The target is a DsrE family protein from Sulfolobaceae: MPGKVVVLVSSGKDQKPKVLTALTLAAVGKQNRLFDDLKVIFFGPSEELVAERDPDVMKLLDQINAVGERPLACQVVAQSFGLTDALKSVSSVQLTMVGPVIAELAGKGYEFLTF

The starting design is a minibinder of 76 residues: SRLAKLERIRERVLAQLEDPIEREVFLILAQQYGAAIRDGRSPRQQVADVVGRPGDGKGKPIWERMMAILLREVNS

Predicted starting complex, target first:
Amino acid sequence: MPGKVVVLVSSGKDQKPKVLTALTLAAVGKQNRLFDDLKVIFFGPSEELVAERDPDVMKLLDQINAVGERPLACQVVAQSFGLTDALKSVSSVQLTMVGPVIAELAGKGYEFLTF
Amino acid sequence: SRLAKLERIRERVLAQLEDPIEREVFLILAQQYGAAIRDGRSPRQQVADVVGRPGDGKGKPIWERMMAILLREVNS
Repeated sequence: MPGKVVVLVSSGKDQKPKVLTALTLAAVGKQNRLFDDLKVIFFGPSEELVAERDPDVMKLLDQINAVGERPLACQVVAQSFGLTDALKSVSSVQLTMVGPVIAELAGKGYEFLTF
Repeated sequence: SRLAKLERIRERVLAQLEDPIEREVFLILAQQYGAAIRDGRSPRQQVADVVGRPGDGKGKPIWERMMAILLREVNS
């Protein structure tokens, strides 16, 4: 049985291919039901790509939303790096305190795939 | 291993941090440190690059303090 996964997207612009790989895995994995559950969490410098509406990232976020997943993004990163207003305008993600969510999902047996 | 040590450090430090913002920042920096190890990049430089990103300035002291804790623990 495949299991439950969190795709944790942390890499920044200097490693953009990791971000695209993560989001592609999320979109394809959710679409094809490769896992019993799949969550996407932005947790680090990757949030700058979302905030600037990088065209490749936005296209993948649209695909992820279309298959029923709305990624979370860390509000501490957003506030610390001046991204809050930009990220709030990106309806495809939701800002929240992500640490407690990570702890909850880990306690429920989710496996973390970190990019 | 270096990654196993990092995991123990993360657990120990998080047990002592009560502020949820400090906990979130430490988690991010520990994850960035570990990612650099896995990639064969300098983990110290990766963490420093994250902390050095431009921002509004209000959160930077927390990031600097959490980085200092992480780097002290990994070198101990």

The site centres on target F43, a strand residue, together with C74, V76, V77 and the stretch from M97 to G99. Helix 2 of the binder lies across this surface. Its I21 touches target V76, its E24, L27 and I28 all meet target F43, and E24 also hydrogen-bonds to the target backbone. Further along, binder Q31 and Q32 bond to target S10, while binder D39 forms a salt bridge with target K18. Binder R41 sits near that same lysine and bonds to target Q15. From helix 3, binder V50 and R53 rest on target P45, with R53 also pairing with target E48. From helix 4, binder W63 covers target V77, S80 and F81.

All structures here are computed, and every outcome reflects a prediction about the interface, with no affinity measured. Each trial makes one edit to the parent, meaning the best design so far, and is compared with it.

Trial 1, I28H, is predicted to diminish binding sharply. The parent's isoleucine lies against target F43 and V77. Histidine retains both and reaches target G44, while binder W63 loses touch with target F81. A likely difficulty is that a polar ring now sits on a largely nonpolar patch, with no hydrogen bond to repay the loss of water.

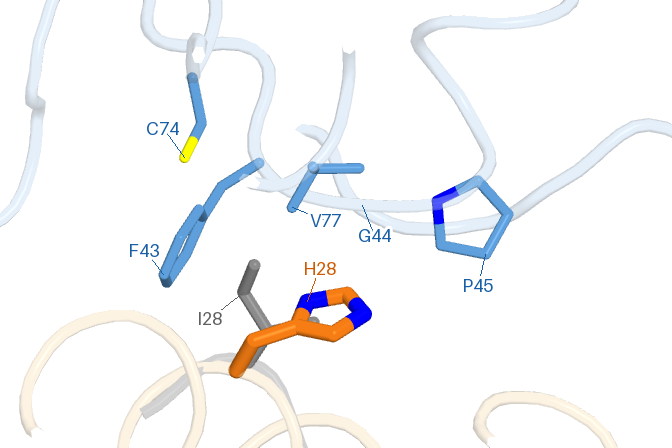
I28H beside target F43, G44 and V77, with the old side chain in gray, the new one in orange and target residues in blue. Dashes in these pictures mark polar contacts in a single prediction; the text goes by what most predictions agree on, which may be fewer bonds.

In trial 2, E24L greatly diminishes predicted binding. The glutamate fits among target F43, C74, V76, M97 and V98 and hydrogen-bonds to the backbone of V98 and G99. With leucine, the binder has no reliably modelled position on the target. The nonpolar neighbours might seem to suit leucine, but it cannot accept hydrogen bonds from backbone amides as a carboxylate can, and that probably matters more.

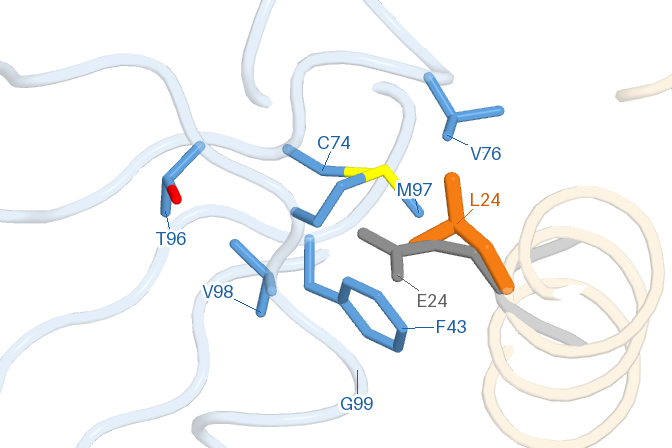
E24L laid onto the parent's pose, near target F43, V76, V98 and G99.

Trial 3 makes I28Y, and predicted binding is much diminished. Tyrosine keeps the isoleucine's contacts with target F43 and V77 and adds G44, while binder R53 no longer packs against target E48. The large ring may be hard to accommodate without disturbing other parts of the interface.

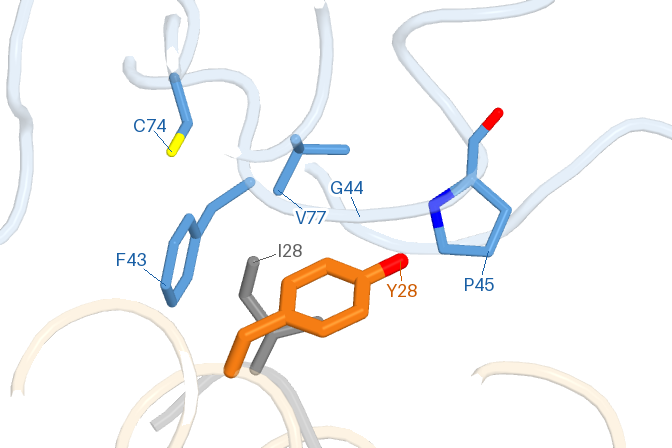
I28Y with target F43, G44, P45 and V77.

E24H, in trial 4, is predicted to diminish binding severely. The complex becomes too uncertain to say what replaces the glutamate's bonds to target V98 and G99. Histidine can form hydrogen bonds, but its rigid, mostly neutral ring is presumably a poor substitute for a carboxylate on a flexible stem.

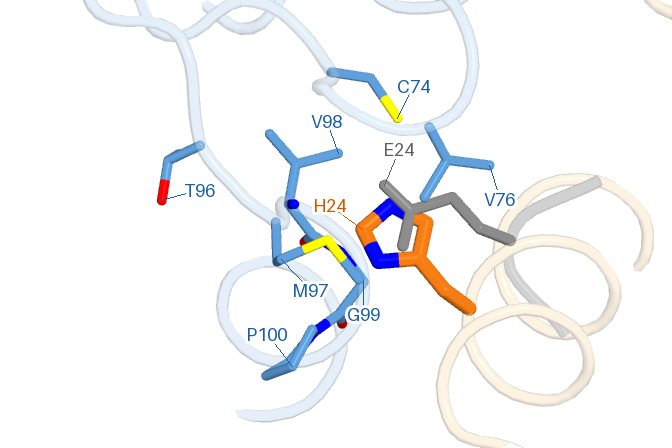
E24H near target V76, M97, V98 and G99.

Trial 5, I28L, is predicted to boost binding, and this variant becomes the parent. Leucine stays on target F43, gives up V77 and picks up G44. The two side chains are equal in size and both nonpolar, so shape is the likely explanation. Leucine branches one carbon further from the backbone, which may let it settle against the glycine, and it is also generally more comfortable in a helix.

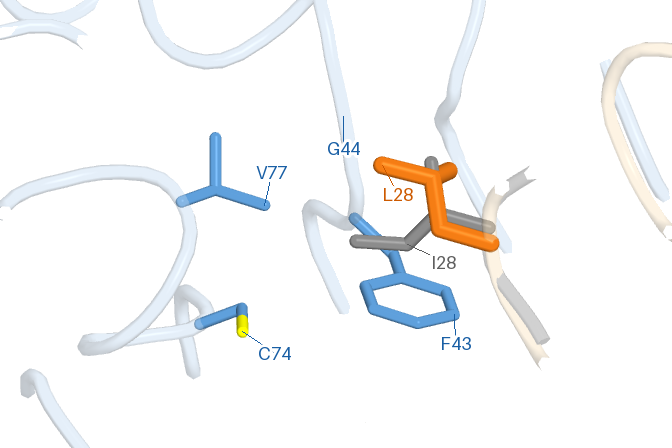
I28L among target F43, G44, C74 and V77.

With L28F in trial 6, predicted binding diminishes steeply. Phenylalanine extends beyond leucine's partners, target F43 and G44, to P45, V77 and F81. Its neighbours on helix 2 lose packing, however: binder E24 with target F43, binder Q31 with target T114, and binder Q32 with target P45. The ring seems to prop the helix out of place, so a residue can touch more of the target while the design as a whole suffers.

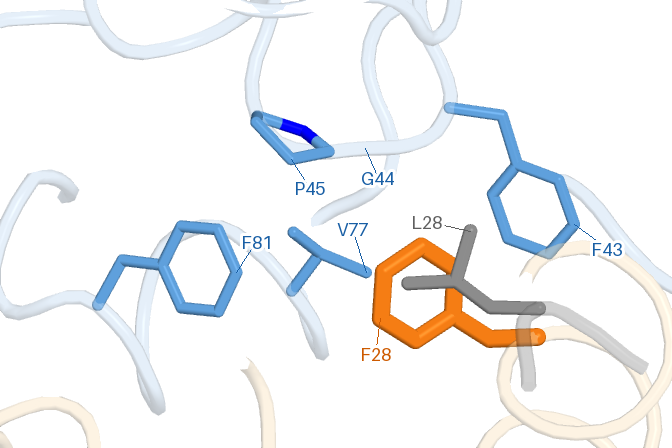
L28F with target F43, G44, P45, V77 and F81.

Trial 7 introduces W63I, which is predicted to diminish binding. Tryptophan spreads over target V77, S80 and F81 and hydrogen-bonds to S80, whereas isoleucine makes no lasting contact. Nearby packing rearranges, with binder L28 moving from target G44 to V77 and binder V50 meeting target F81. These shifts apparently cannot replace the broad indole ring and its hydrogen bond.

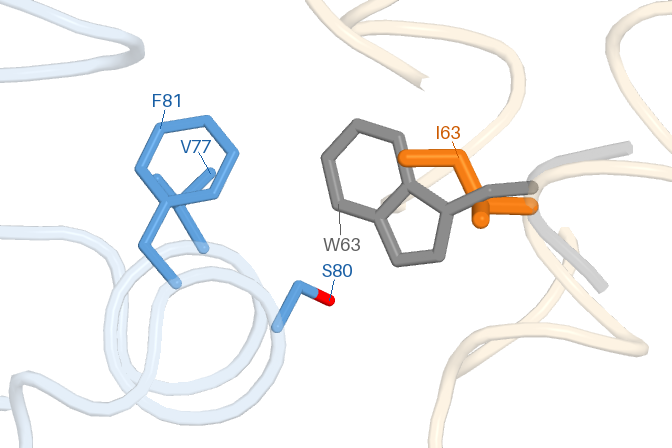
W63I beside target V77, S80 and F81.

P20Y, the edit in trial 8, is predicted to diminish binding by a wide margin. The binder's proline only grazes target M97, yet with tyrosine no dependable arrangement of the complex emerges. So light a contact does not explain the loss. There may be too little room for the ring, or proline may help shape the start of helix 2.

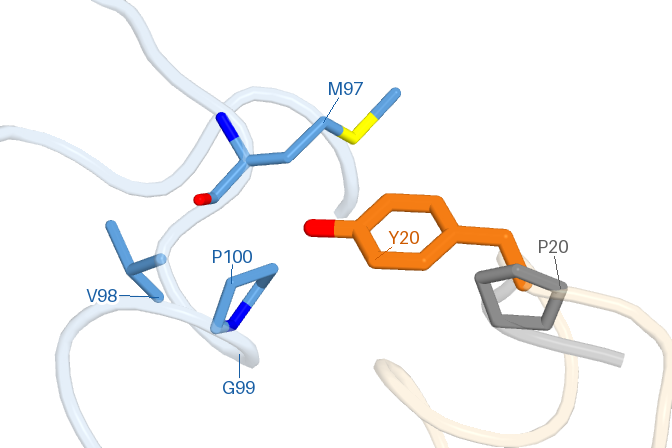
P20Y near target M97, V98, G99 and P100.

In trial 9, L28K is predicted to diminish binding heavily. Leucine's fit against target F43 and G44 gives way to a complex that cannot be modelled with confidence. Lysine would bring a charge onto this nonpolar patch, and the cost of burying it is a plausible cause.

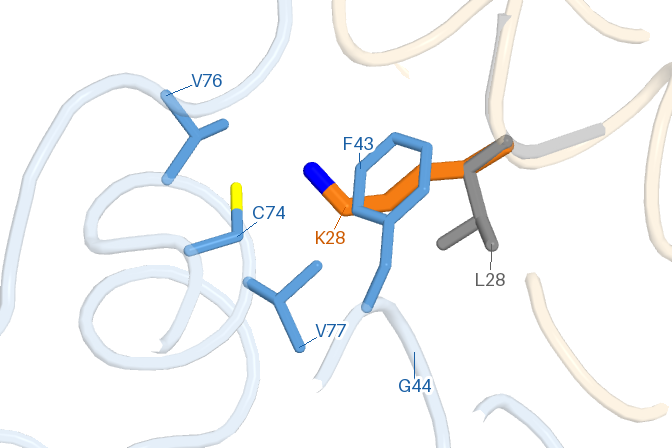
L28K laid onto the parent's pose, with target F43, G44 and V77.

Trial 10, G55K, boosts predicted binding and is carried forward with I28L. Glycine, in the binder loop after helix 3, makes a backbone-to-backbone hydrogen bond with target S80. Lysine preserves that bond and also leans on target F81, while binder D56 gains its own backbone bond to S80. No salt bridge appears, so the benefit probably comes from the added packing and a better seated loop more than from the charge.

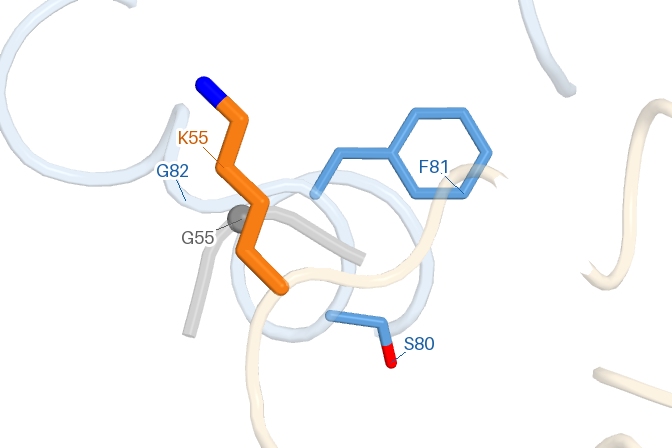
G55K beside target S80, F81 and G82.

Trial 11 tests E24S, and the edit is predicted to diminish binding. Serine touches only target V76, losing the glutamate's other packing and its bonds to the V98 and G99 backbone, although binder L27 gains a contact with target I102. The penalty is milder than those seen with leucine or histidine. Perhaps a small side chain merely leaves the site unfilled, where a larger mismatch obstructs it.

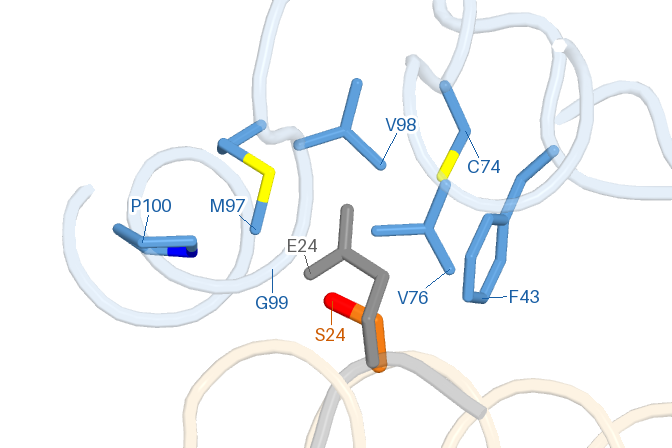
E24S with target F43, V76, V98 and G99.

For L28R, trial 12, the prediction is greatly diminished binding. The binder cannot be placed reliably, so there are no new contacts to compare with leucine's on target F43 and G44. As with lysine, a long, positively charged side chain appears ill suited to this spot.

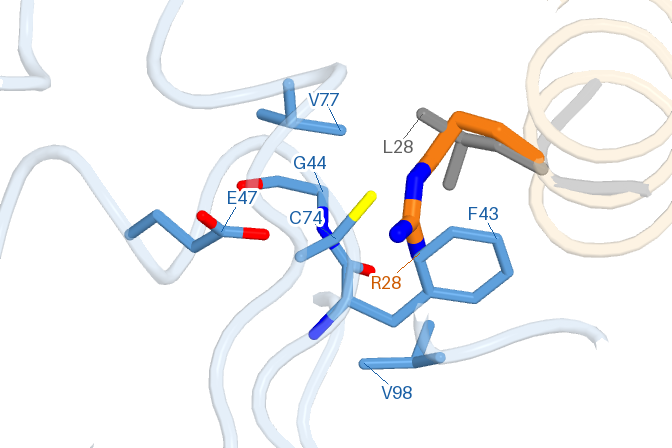
L28R laid onto the parent's pose, near target F43, G44, E47 and V77.

Trial 13, L28Y, is predicted to diminish binding strongly. Tyrosine adds target V77 to leucine's F43 and G44, and binder K55 gains packing with target S80. Meanwhile binder Q31, R53 and P54 lose their packing with target T114, P45 and S80, respectively. Histidine, phenylalanine and tyrosine have each widened the contact at position 28 while costing contacts elsewhere, which suggests that the space does not suit a ring.

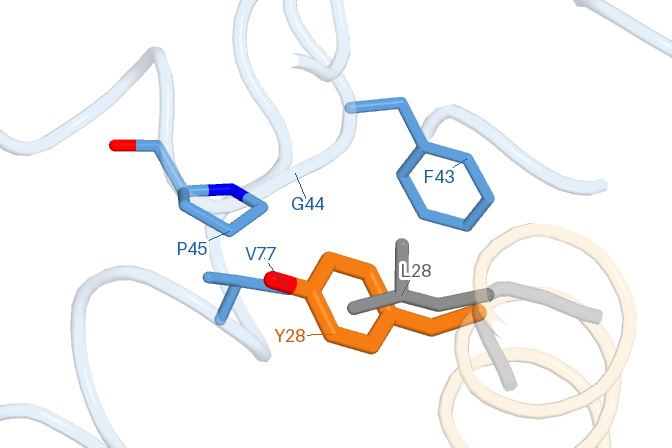
L28Y among target F43, G44, P45 and V77.

In trial 14, E24Y diminishes predicted binding drastically. No trustworthy pose remains in place of the one in which glutamate bonds to target V98 and G99. Tyrosine does offer a hydroxyl, but at the end of a bulky ring that probably cannot occupy the same space.

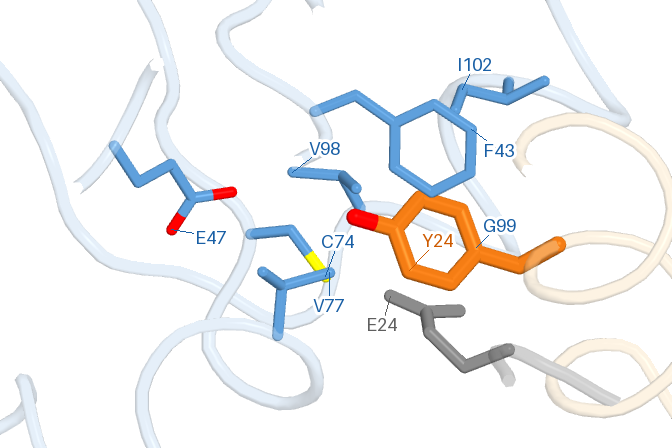
E24Y with target F43, C74, V98 and G99.

L27V, in trial 15, is predicted to diminish binding. Both leucine and valine touch target F43, so the contacts alone do not account for the difference. Valine may cover the ring less fully because it is shorter, and its branching next to the backbone is less favorable in a helix.

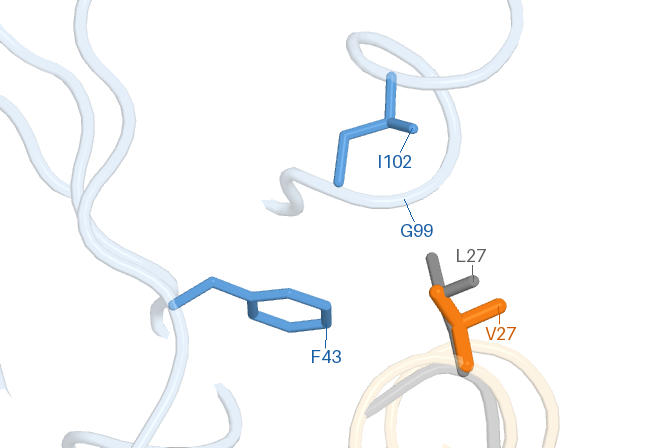
L27V near target F43, G99 and I102.

Trial 16 makes W63Q, with binding predicted to diminish. Glutamine keeps a hydrogen bond to target S80 but lacks the tryptophan's packing against S80 and F81. Among other shifts, binder L28 again trades target G44 for V77, and binder V50 meets target F81 as binder P54 leaves it. Taken with W63I, this suggests that the hydrogen bond is not enough and that the ring's surface matters.

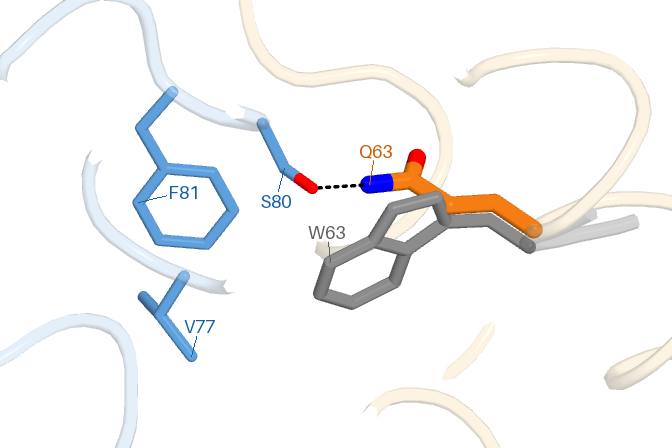
W63Q beside target V77, S80 and F81.

In trial 17, Q31I is predicted to boost binding, and it joins I28L+G55K in the parent. Glutamine bonds to target S10 and touches T114. Isoleucine instead nestles against target L8 and F43, and binder Q32 makes a new hydrogen bond to S10. The gain plausibly comes from extending the nonpolar contact around F43 while the serine still has a polar partner.

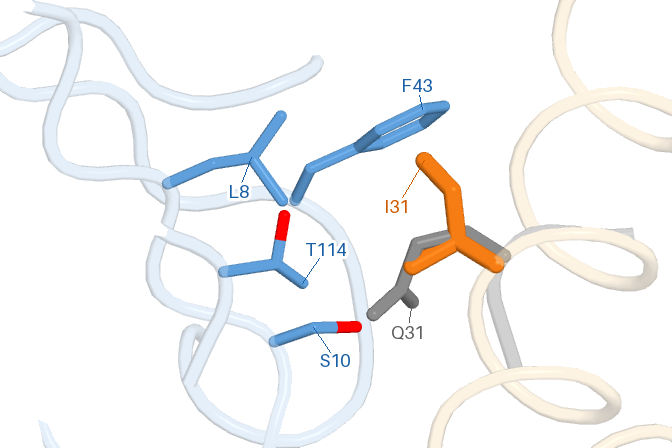
Q31I with target L8, S10, F43 and T114.

R53M, in trial 18, leaves predicted binding about the same, so the parent keeps its arginine. Methionine retains the contacts with target P45 and F81 and lies against E48 without the salt bridge. That charge pair seems to add little net benefit, or else methionine's packing makes up for it.

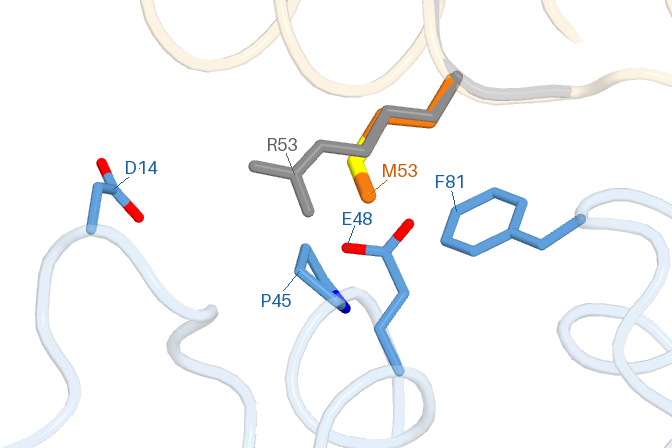
R53M near target P45, E48 and F81.

Trial 19, D56E, is predicted to leave binding essentially unchanged and is not carried forward. Aspartate touches target S80 and shares a backbone hydrogen bond with it, while glutamate has no consistent contact. Binder K58 takes up both packing and a backbone hydrogen bond with S80, so the loop appears able to compensate.

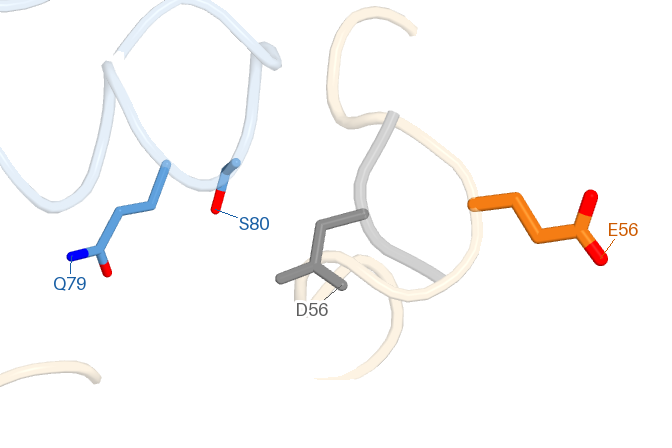
D56E beside target Q79 and S80.

The best design overall is I28L+G55K+Q31I. Its interface is modelled with confidence, and together the edits are predicted to boost binding greatly over the start.

Its sequence is: SRLAKLERIRERVLAQLEDPIEREVFLLLAIQYGAAIRDGRSPRQQVADVVGRPKDGKGKPIWERMMAILLREVNS

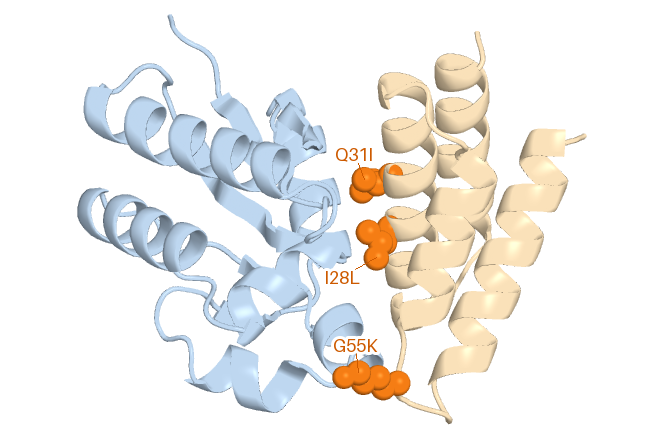
The whole final complex, with the target in pale blue, the binder in pale orange and the side chains changed by I28L+G55K+Q31I as orange spheres.

Against this target, the predictions favor a binder helix that surrounds target F43 with medium-sized aliphatic side chains: leucine at 27, leucine at 28 reaching target G44, and isoleucine at 31 reaching target L8. Shape matters within that class, since leucine does better than valine at 27 and isoleucine at 28. The same helix is best served by glutamate at 24, bonded to the backbone of target V98 and G99, even though its surroundings look nonpolar.

Around target S80 and F81, the predictions favor tryptophan at binder position 63 and a loop that bonds to the S80 backbone, with lysine at 55 resting on F81. There is some freedom at binder positions 53 and 56, where methionine and glutamate, respectively, are tolerated. The changes to avoid most are rings or positive charges at 28, bulky replacements for the glutamate at 24, and tyrosine in place of the proline at 20. Smaller side chains at 24, 27 and 63 carry a lesser but clear predicted cost.